# Side-chain requirements of a minibinder against NusG

The site considered here, on the transcription antitermination factor NusG from Bacteroidia, mixes tyrosines and small hydrophobic residues with charged side chains and exposed loop backbone. A binder must cover the nonpolar surface while compensating the polar groups that it removes from water. This problem was examined through successive mutants of a 72-residue minibinder, each compared with the best design so far, termed the reference. All structures and binding outcomes described here were computed, and none was measured.

Target sequence: MEKQQQSRWYALYTRSRAEKKVYTQLKEMGIEVYLPLRRELRQWSDRKKWIEVPVISSYVFVNIIPRQYRDVFNANGVVAYVSHKGQAVPIPDHEIEAMRRTVENQFNFSVEAECLRKGEKVTISSGPLKGIEGEVEEVQGSKKLYIRISHIGYMLVLNMDEVIKQTNE

Starting binder sequence: QSPPERFLEFHKREIRELLEALKSGEMSPEDFENYVPNPRHHFYIILAGEEDKEEARRLRRRFEREFREILQ

Predicted structure:
């Protein structure tokens, strides 16, 4: 008798500019998939055009059970799982939620490579990011909130003033 | 070929493909700038998980040298 399998979030590294195609193919396979996108205004010839670009280039997130592990490679453009010692490492659910809330609530943020520096750990007490854990550090006279995405080496970086302002509890 | 060495060669190929796309006009300079760090970043994530830290440092130095050579 096979045990019931629990789904977990994983990060997939993809070929450049393949993120949307990977997302579409995985979704068509019935795999739960998340691709955070944001709009950027791009200069196109003699006009400006809004496009949607990945928040974190070359990464797509999947929520899968062990039976589905190899199925992701049927999507053209998938290179590898983000792995530790050769095994795919799960991304905590709350980190996926933090990305989703940050993007869907249109916070102004940047994506930066993870640093070893640590700020004061906090949990957001109210507003659209209530319950989200992060680190706060003062940089050049302003307080920044850092939200780490485990195992992919990136952080979302927000101005704490904007987080407080959008807190309308 | 070890798993980290296999990824080293794969990521070098990715960088060459990005450069070719830039030179041919298939990729804008803006997109190139957004994507060219990613093979390097992902390879460093792989190396951070490597148990043999001396080997990881050796491969990092090799990749840094060869990355510069590709982009010249």
């Amino acid at each position: 008798m096979e045990k019931q399998q629990q789904s977990r979030w994983y990060a997939l590294y993809t070929r450049s500019r393949a993120e949307k195609k990977v997302y579409t193919q995985l979704k068509e396979m019935g795999i739960e998939v998340y691709l955070p996108l944001r709009r950027e205004l791009r200069q196109w010839s003699d006009r400006k055009k809004w496009i949607e670009v990945p928040v974190i280039s070359s990464y797509v997130f999947v929520n899968i059970i062990p039976r589905q592990y190899r199925d992701v490679f049927n999507a053209n453009g998938v290179v590898a799982y983000v792995s530790h010692k050769g095994q795919a490492v799960p991304i905590p659910d709350h980190e996926i939620e933090a990305m989703r809330r940050t993007v869907e609530n249109q916070f102004n943020f940047s994506v930066e490579a993870e640093c070893l520096r640590k700020g004061e750990k906090v949990t957001i007490s109210s507003g659209p990011l209530k319950g989200i854990e992060g680190e706060v550090e003062e940089v050049q006279g302003s307080k920044k909130l850092y939200i780490r995405i485990s195992h992919i080496g990136y952080m979302l970086v927000l101005n704490m003033d904007e987080v407080i302002k959008q807190t309308n509890e | 070929q070890s798993p980290p060495e296999r990824f080293l060669e794969f990521h070098k190929r990715e960088i060459r493909e990005l450069l070719e796309a830039l030179k041919s006009g298939e990729m804008s300079p803006e997109d190139f700038e957004n994507y060219v760090p990613n093979p390097r970043h992902h390879f460093y994530i792989i190396l951070a998980g490597e148990e043999d830290k001396e080997e990881a440092r050796r491969l990092r130095r090799r990749f840094e040298r060869e990355f510069r050579e590709i982009l010249q």

## 1. H41N

Predicted affinity was lower for H41N, in the binder's second helix. The histidine had hydrogen-bonded to the backbone of target I152 and rested against G153 and Y154. Asparagine offered only a hydrogen bond to Y154, apparently too little to replace the ring's contacts.

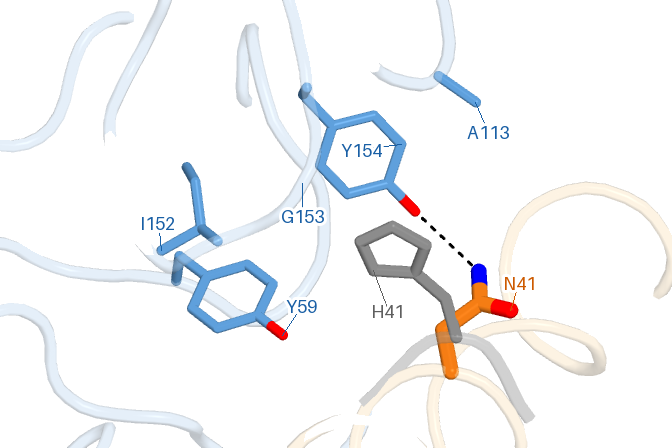
H41N near target I152, G153 and Y154, with the old side chain in gray, the new one in orange and target residues in blue. Each close-up shows one of several predicted models, with close polar atoms joined by dashes; only those that persist from model to model count as bonds in the text.

## 2. P39A

The P39A change, also in the second helix, was predicted to boost binding greatly, and the mutant became the reference. Both proline and alanine only grazed target Y13. Elsewhere, binder F10 gained contact with target R15, binder E30 lost its salt bridge to target R42, and binder N38 lost its interactions with target S58. These shifts did not explain the gain. Alanine may have stabilized the helix by restoring the backbone NH that proline lacks.

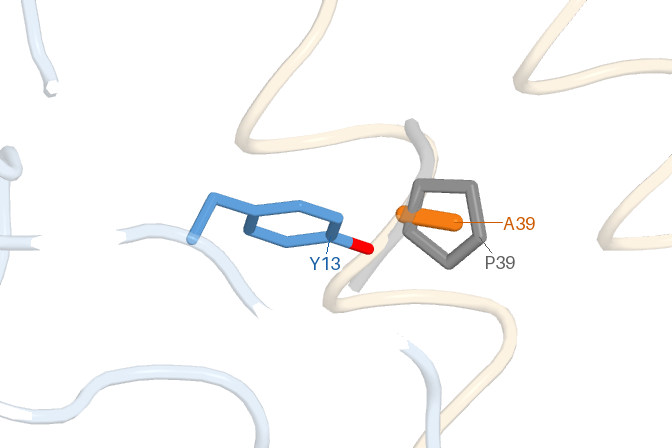
P39A beside target Y13.

## 3. H42F

The H42F mutant was predicted to bind more weakly. At this second-helix position, histidine had lain against target Y13, whereas phenylalanine also reached Y59 and V82. However, binder E14 lost its hydrogen bond to target Y13, and like charges drew together: binder R13 with target R15, and binder E30 with target E40. The wider packing seemingly failed to offset the disturbed polar contacts.

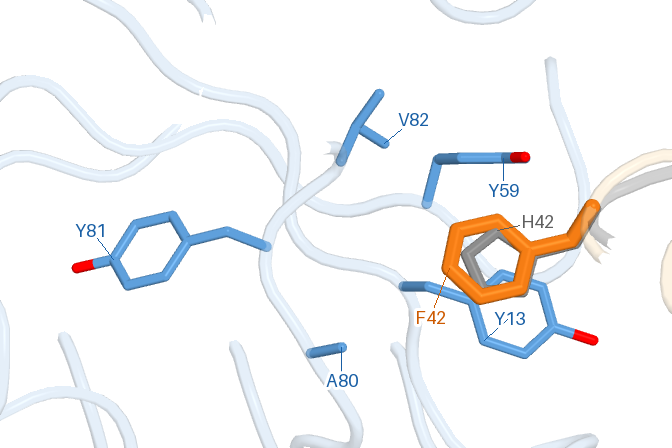
H42F among target Y13, Y59 and V82.

## 4. H41N

Repeated on the P39A background, H41N was again predicted to diminish binding. Asparagine touched target Y154 but gave up the contact with G153 and the bond to the I152 backbone. Binder E14 also switched from target Y13 to R15 and S16, and binder E26 lost its bond to target R17. The loss of the I152 and G153 contacts, common to both backgrounds, was a likely cause.

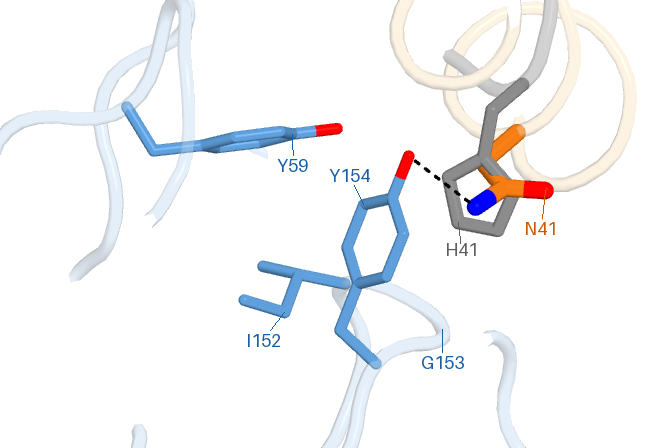
H41N with target Y59, I152, G153 and Y154.

## 5. E26Q

Predicted affinity was far lower with E26Q, in the loop between the binder's first two helices. The glutamate had been linked to target R17 by a backbone hydrogen bond, and the mutant could not be placed reliably. Since glutamine could in principle keep such a bond, the loss of negative charge near the arginine may have mattered more.

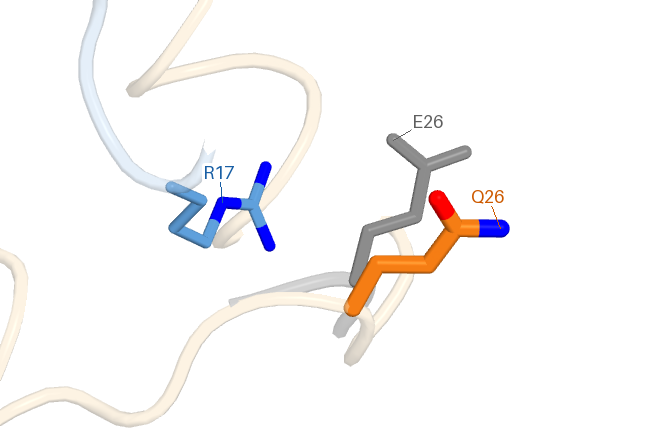
E26Q overlaid on the reference pose, next to target R17.

## 6. H42W

H42W was predicted to weaken binding severely. No dependable model of the complex emerged, so the new contacts were unknown. Tryptophan was possibly too bulky for the space that histidine had occupied against target Y13.

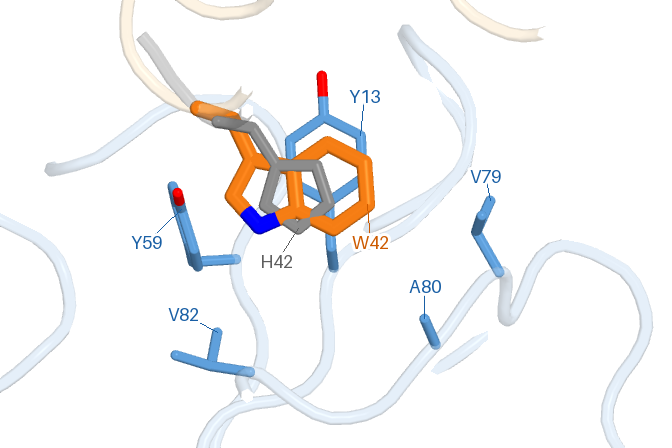
H42W amid target Y13, Y59, V79 and V82.

## 7. E14H

In the binder's first helix, E14H gave much lower predicted affinity. Glutamate had both packed against target Y13 and hydrogen-bonded to it, while the mutant's binding mode remained uncertain. A rigid, largely neutral ring may be a poor substitute for a flexible carboxylate as the tyrosine's partner.

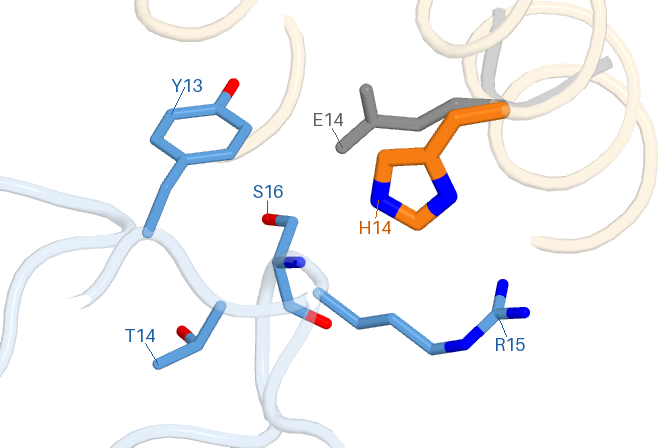
E14H alongside target Y13, R15 and S16.

## 8. N34R

Predicted binding was essentially unchanged by N34R in the second helix, and the change was not retained. Asparagine had made only marginal contact with target S57. Arginine formed a salt bridge with target E40 and leaned on V53, but it also approached the positive charge of target R42, so attraction and repulsion may have cancelled.

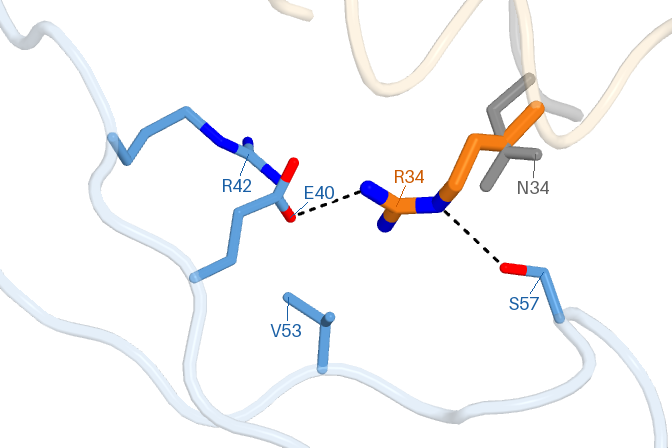
N34R with target E40, R42, V53 and S57.

## 9. H42S

The H42S mutant was predicted to bind far more weakly, and its position on the target was unresolved. Serine is polar but probably too small to cover target Y13 as histidine had, which suggested that polarity alone was insufficient here.

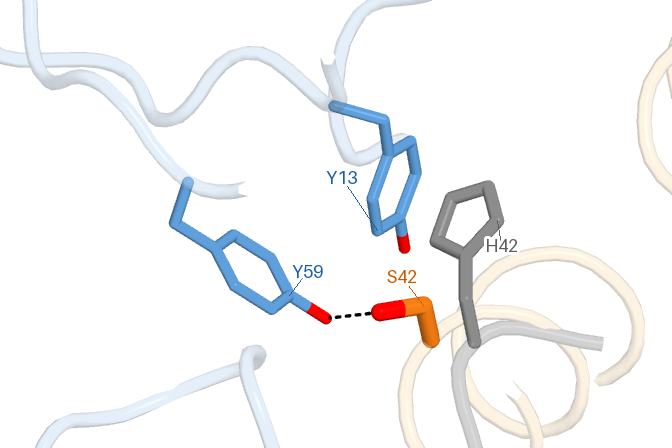
H42S near target Y13 and Y59.

## 10. H42V

With H42V, predicted affinity was likewise much lower, and no trustworthy pose was obtained. Valine has neither a flat ring to set against target Y13 nor a polar group, and its β-branching is unfavorable in helices. Any of these could have contributed.

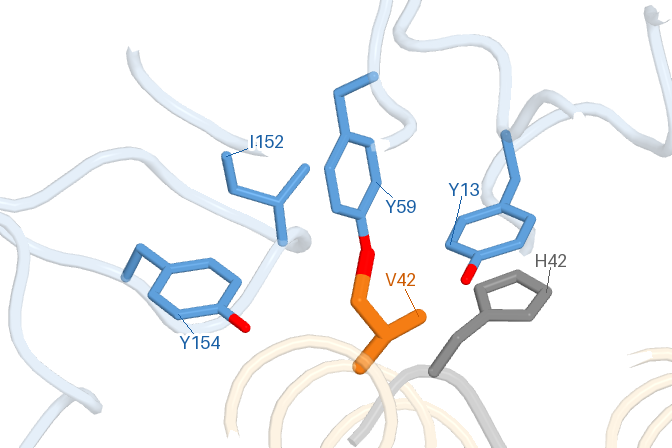
H42V among target Y13, Y59, I152 and Y154.

## 11. E14M

E14M was predicted to diminish binding sharply. The complex was too uncertain for contacts to be assigned. Methionine roughly matches glutamate in reach but accepts hydrogen bonds poorly, which pointed to the bond with target Y13 as the missing feature.

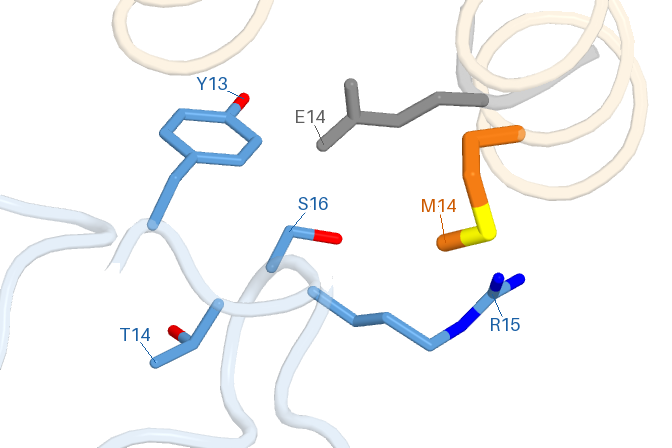
E14M superimposed on the reference pose, with target Y13, R15 and S16.

## 12. H41I

Much weaker binding was predicted for H41I, which yielded no well-defined complex. An isoleucine side chain cannot hydrogen-bond to the backbone of target I152, and its branched shape would presumably fit less well than a ring over G153 and Y154.

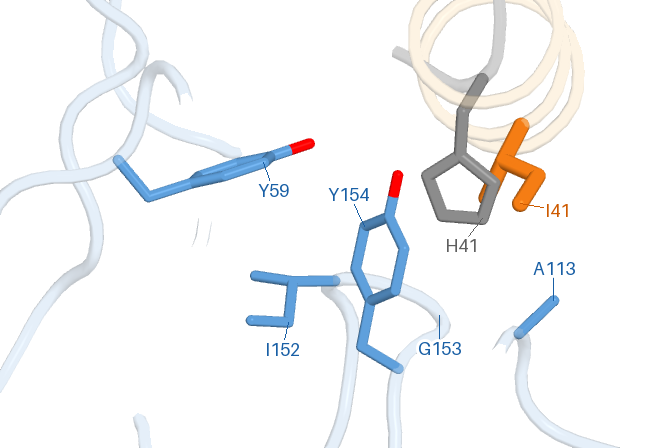
H41I beside target A113, I152, G153 and Y154.

## 13. G49Y

Near the end of the binder's second helix, G49Y was predicted to weaken binding greatly. Glycine had only brushed target K85, and the mutant lacked a reliable pose, so the contacts offered no explanation. The position may have had little room, or may have required a backbone conformation suited to glycine.

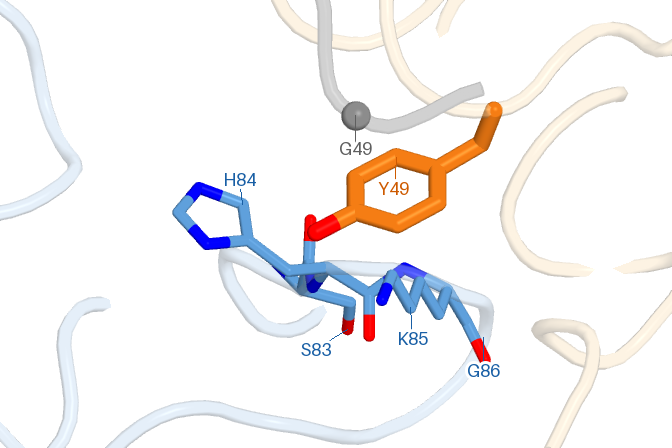
G49Y placed on the reference pose, near target S83, H84 and K85.

## 14. I45L

The second-helix change I45L was predicted to strengthen binding, and it joined P39A in the reference. Both isomers packed against target I152, so the contacts did not distinguish them. Leucine's higher helix propensity, or a better fit of its shape, could account for the gain.

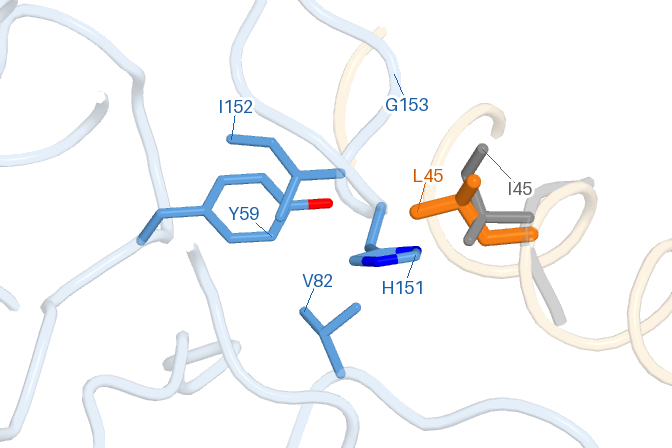
I45L with target Y59, V82 and I152.

## 15. N38S

Predicted affinity was higher with N38S, in the same helix, and this change was also carried forward. Serine preserved asparagine's packing against target S57 and the hydrogen bond to its backbone, but not the bond to target Y154. Binder H41 meanwhile gained contact with target A113, suggesting that the smaller residue let the helix settle more favorably.

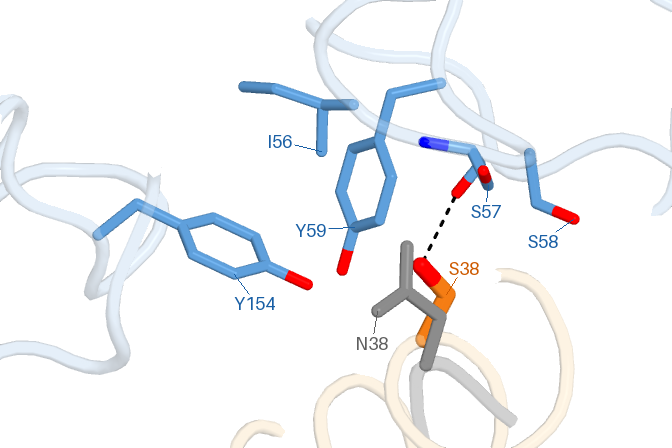
N38S next to target S57, S58 and Y154.

## 16. E14M

Introduced into the P39A/I45L/N38S reference, E14M again gave far lower predicted affinity. Methionine still lay against target Y13 but made no hydrogen bond. Binder H11 lost contact with target Y13, as did binder H41 with target A113, although binder E51 gained a salt bridge to target K85. Packing alone therefore appeared unable to replace the carboxylate.

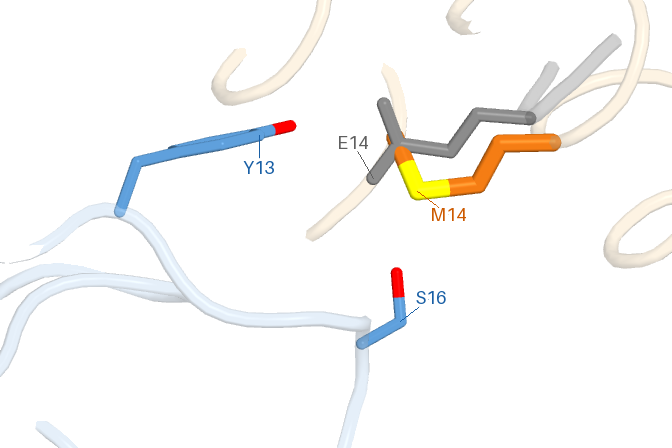
E14M near target Y13 and S16.

## 17. H42I

The H42I mutant was predicted to bind much more weakly. Isoleucine maintained contact with target Y13, but binder E14 left that tyrosine for a salt bridge with target R15 and hydrogen bonds with S16. Because H42F had also broken the bond between binder E14 and target Y13, the histidine may have helped to hold this pair in register.

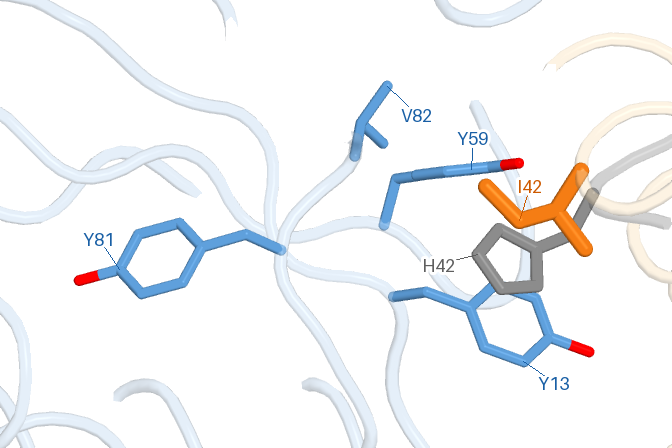
H42I among target Y13, Y59, Y81 and V82.

## The resulting design and the demands of the site

The best design carried N38S/P39A/I45L. It was predicted to bind far more tightly than the starting binder, with a confidently modelled interface.

Final binder sequence: QSPPERFLEFHKREIRELLEALKSGEMSPEDFENYVPSARHHFYLILAGEEDKEEARRLRRRFEREFREILQ

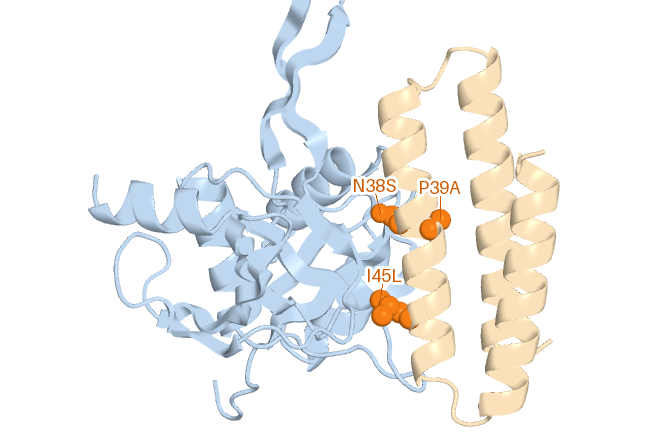
The whole final complex, with the target in pale blue, the binder in pale orange and the side chains changed by N38S/P39A/I45L as orange spheres.

The predictions favored a binder that engaged target Y13 with a hydrogen-bonding glutamate at position 14 and a histidine at 42, and that reached the backbone of target I152 with another histidine at 41. They also favored glutamate at binder position 26, near target R17. Binder Y35, set against target S16, R17, E19, S57 and S58, and binder D31, salt-bridged to target R42, also formed part of the modelled interface, but neither was varied.

The predicted gains came from modest changes in the binder's second helix: serine at 38 to bond with the backbone of target S57, leucine at 45 against target I152, and above all alanine in place of proline at 39. The predictions argued against removing the charge at binder position 14 or 26, replacing the histidine at 41 or 42, or placing a bulky ring at 49. Additional contacts brought no predicted benefit in the mutants that also drew like charges together.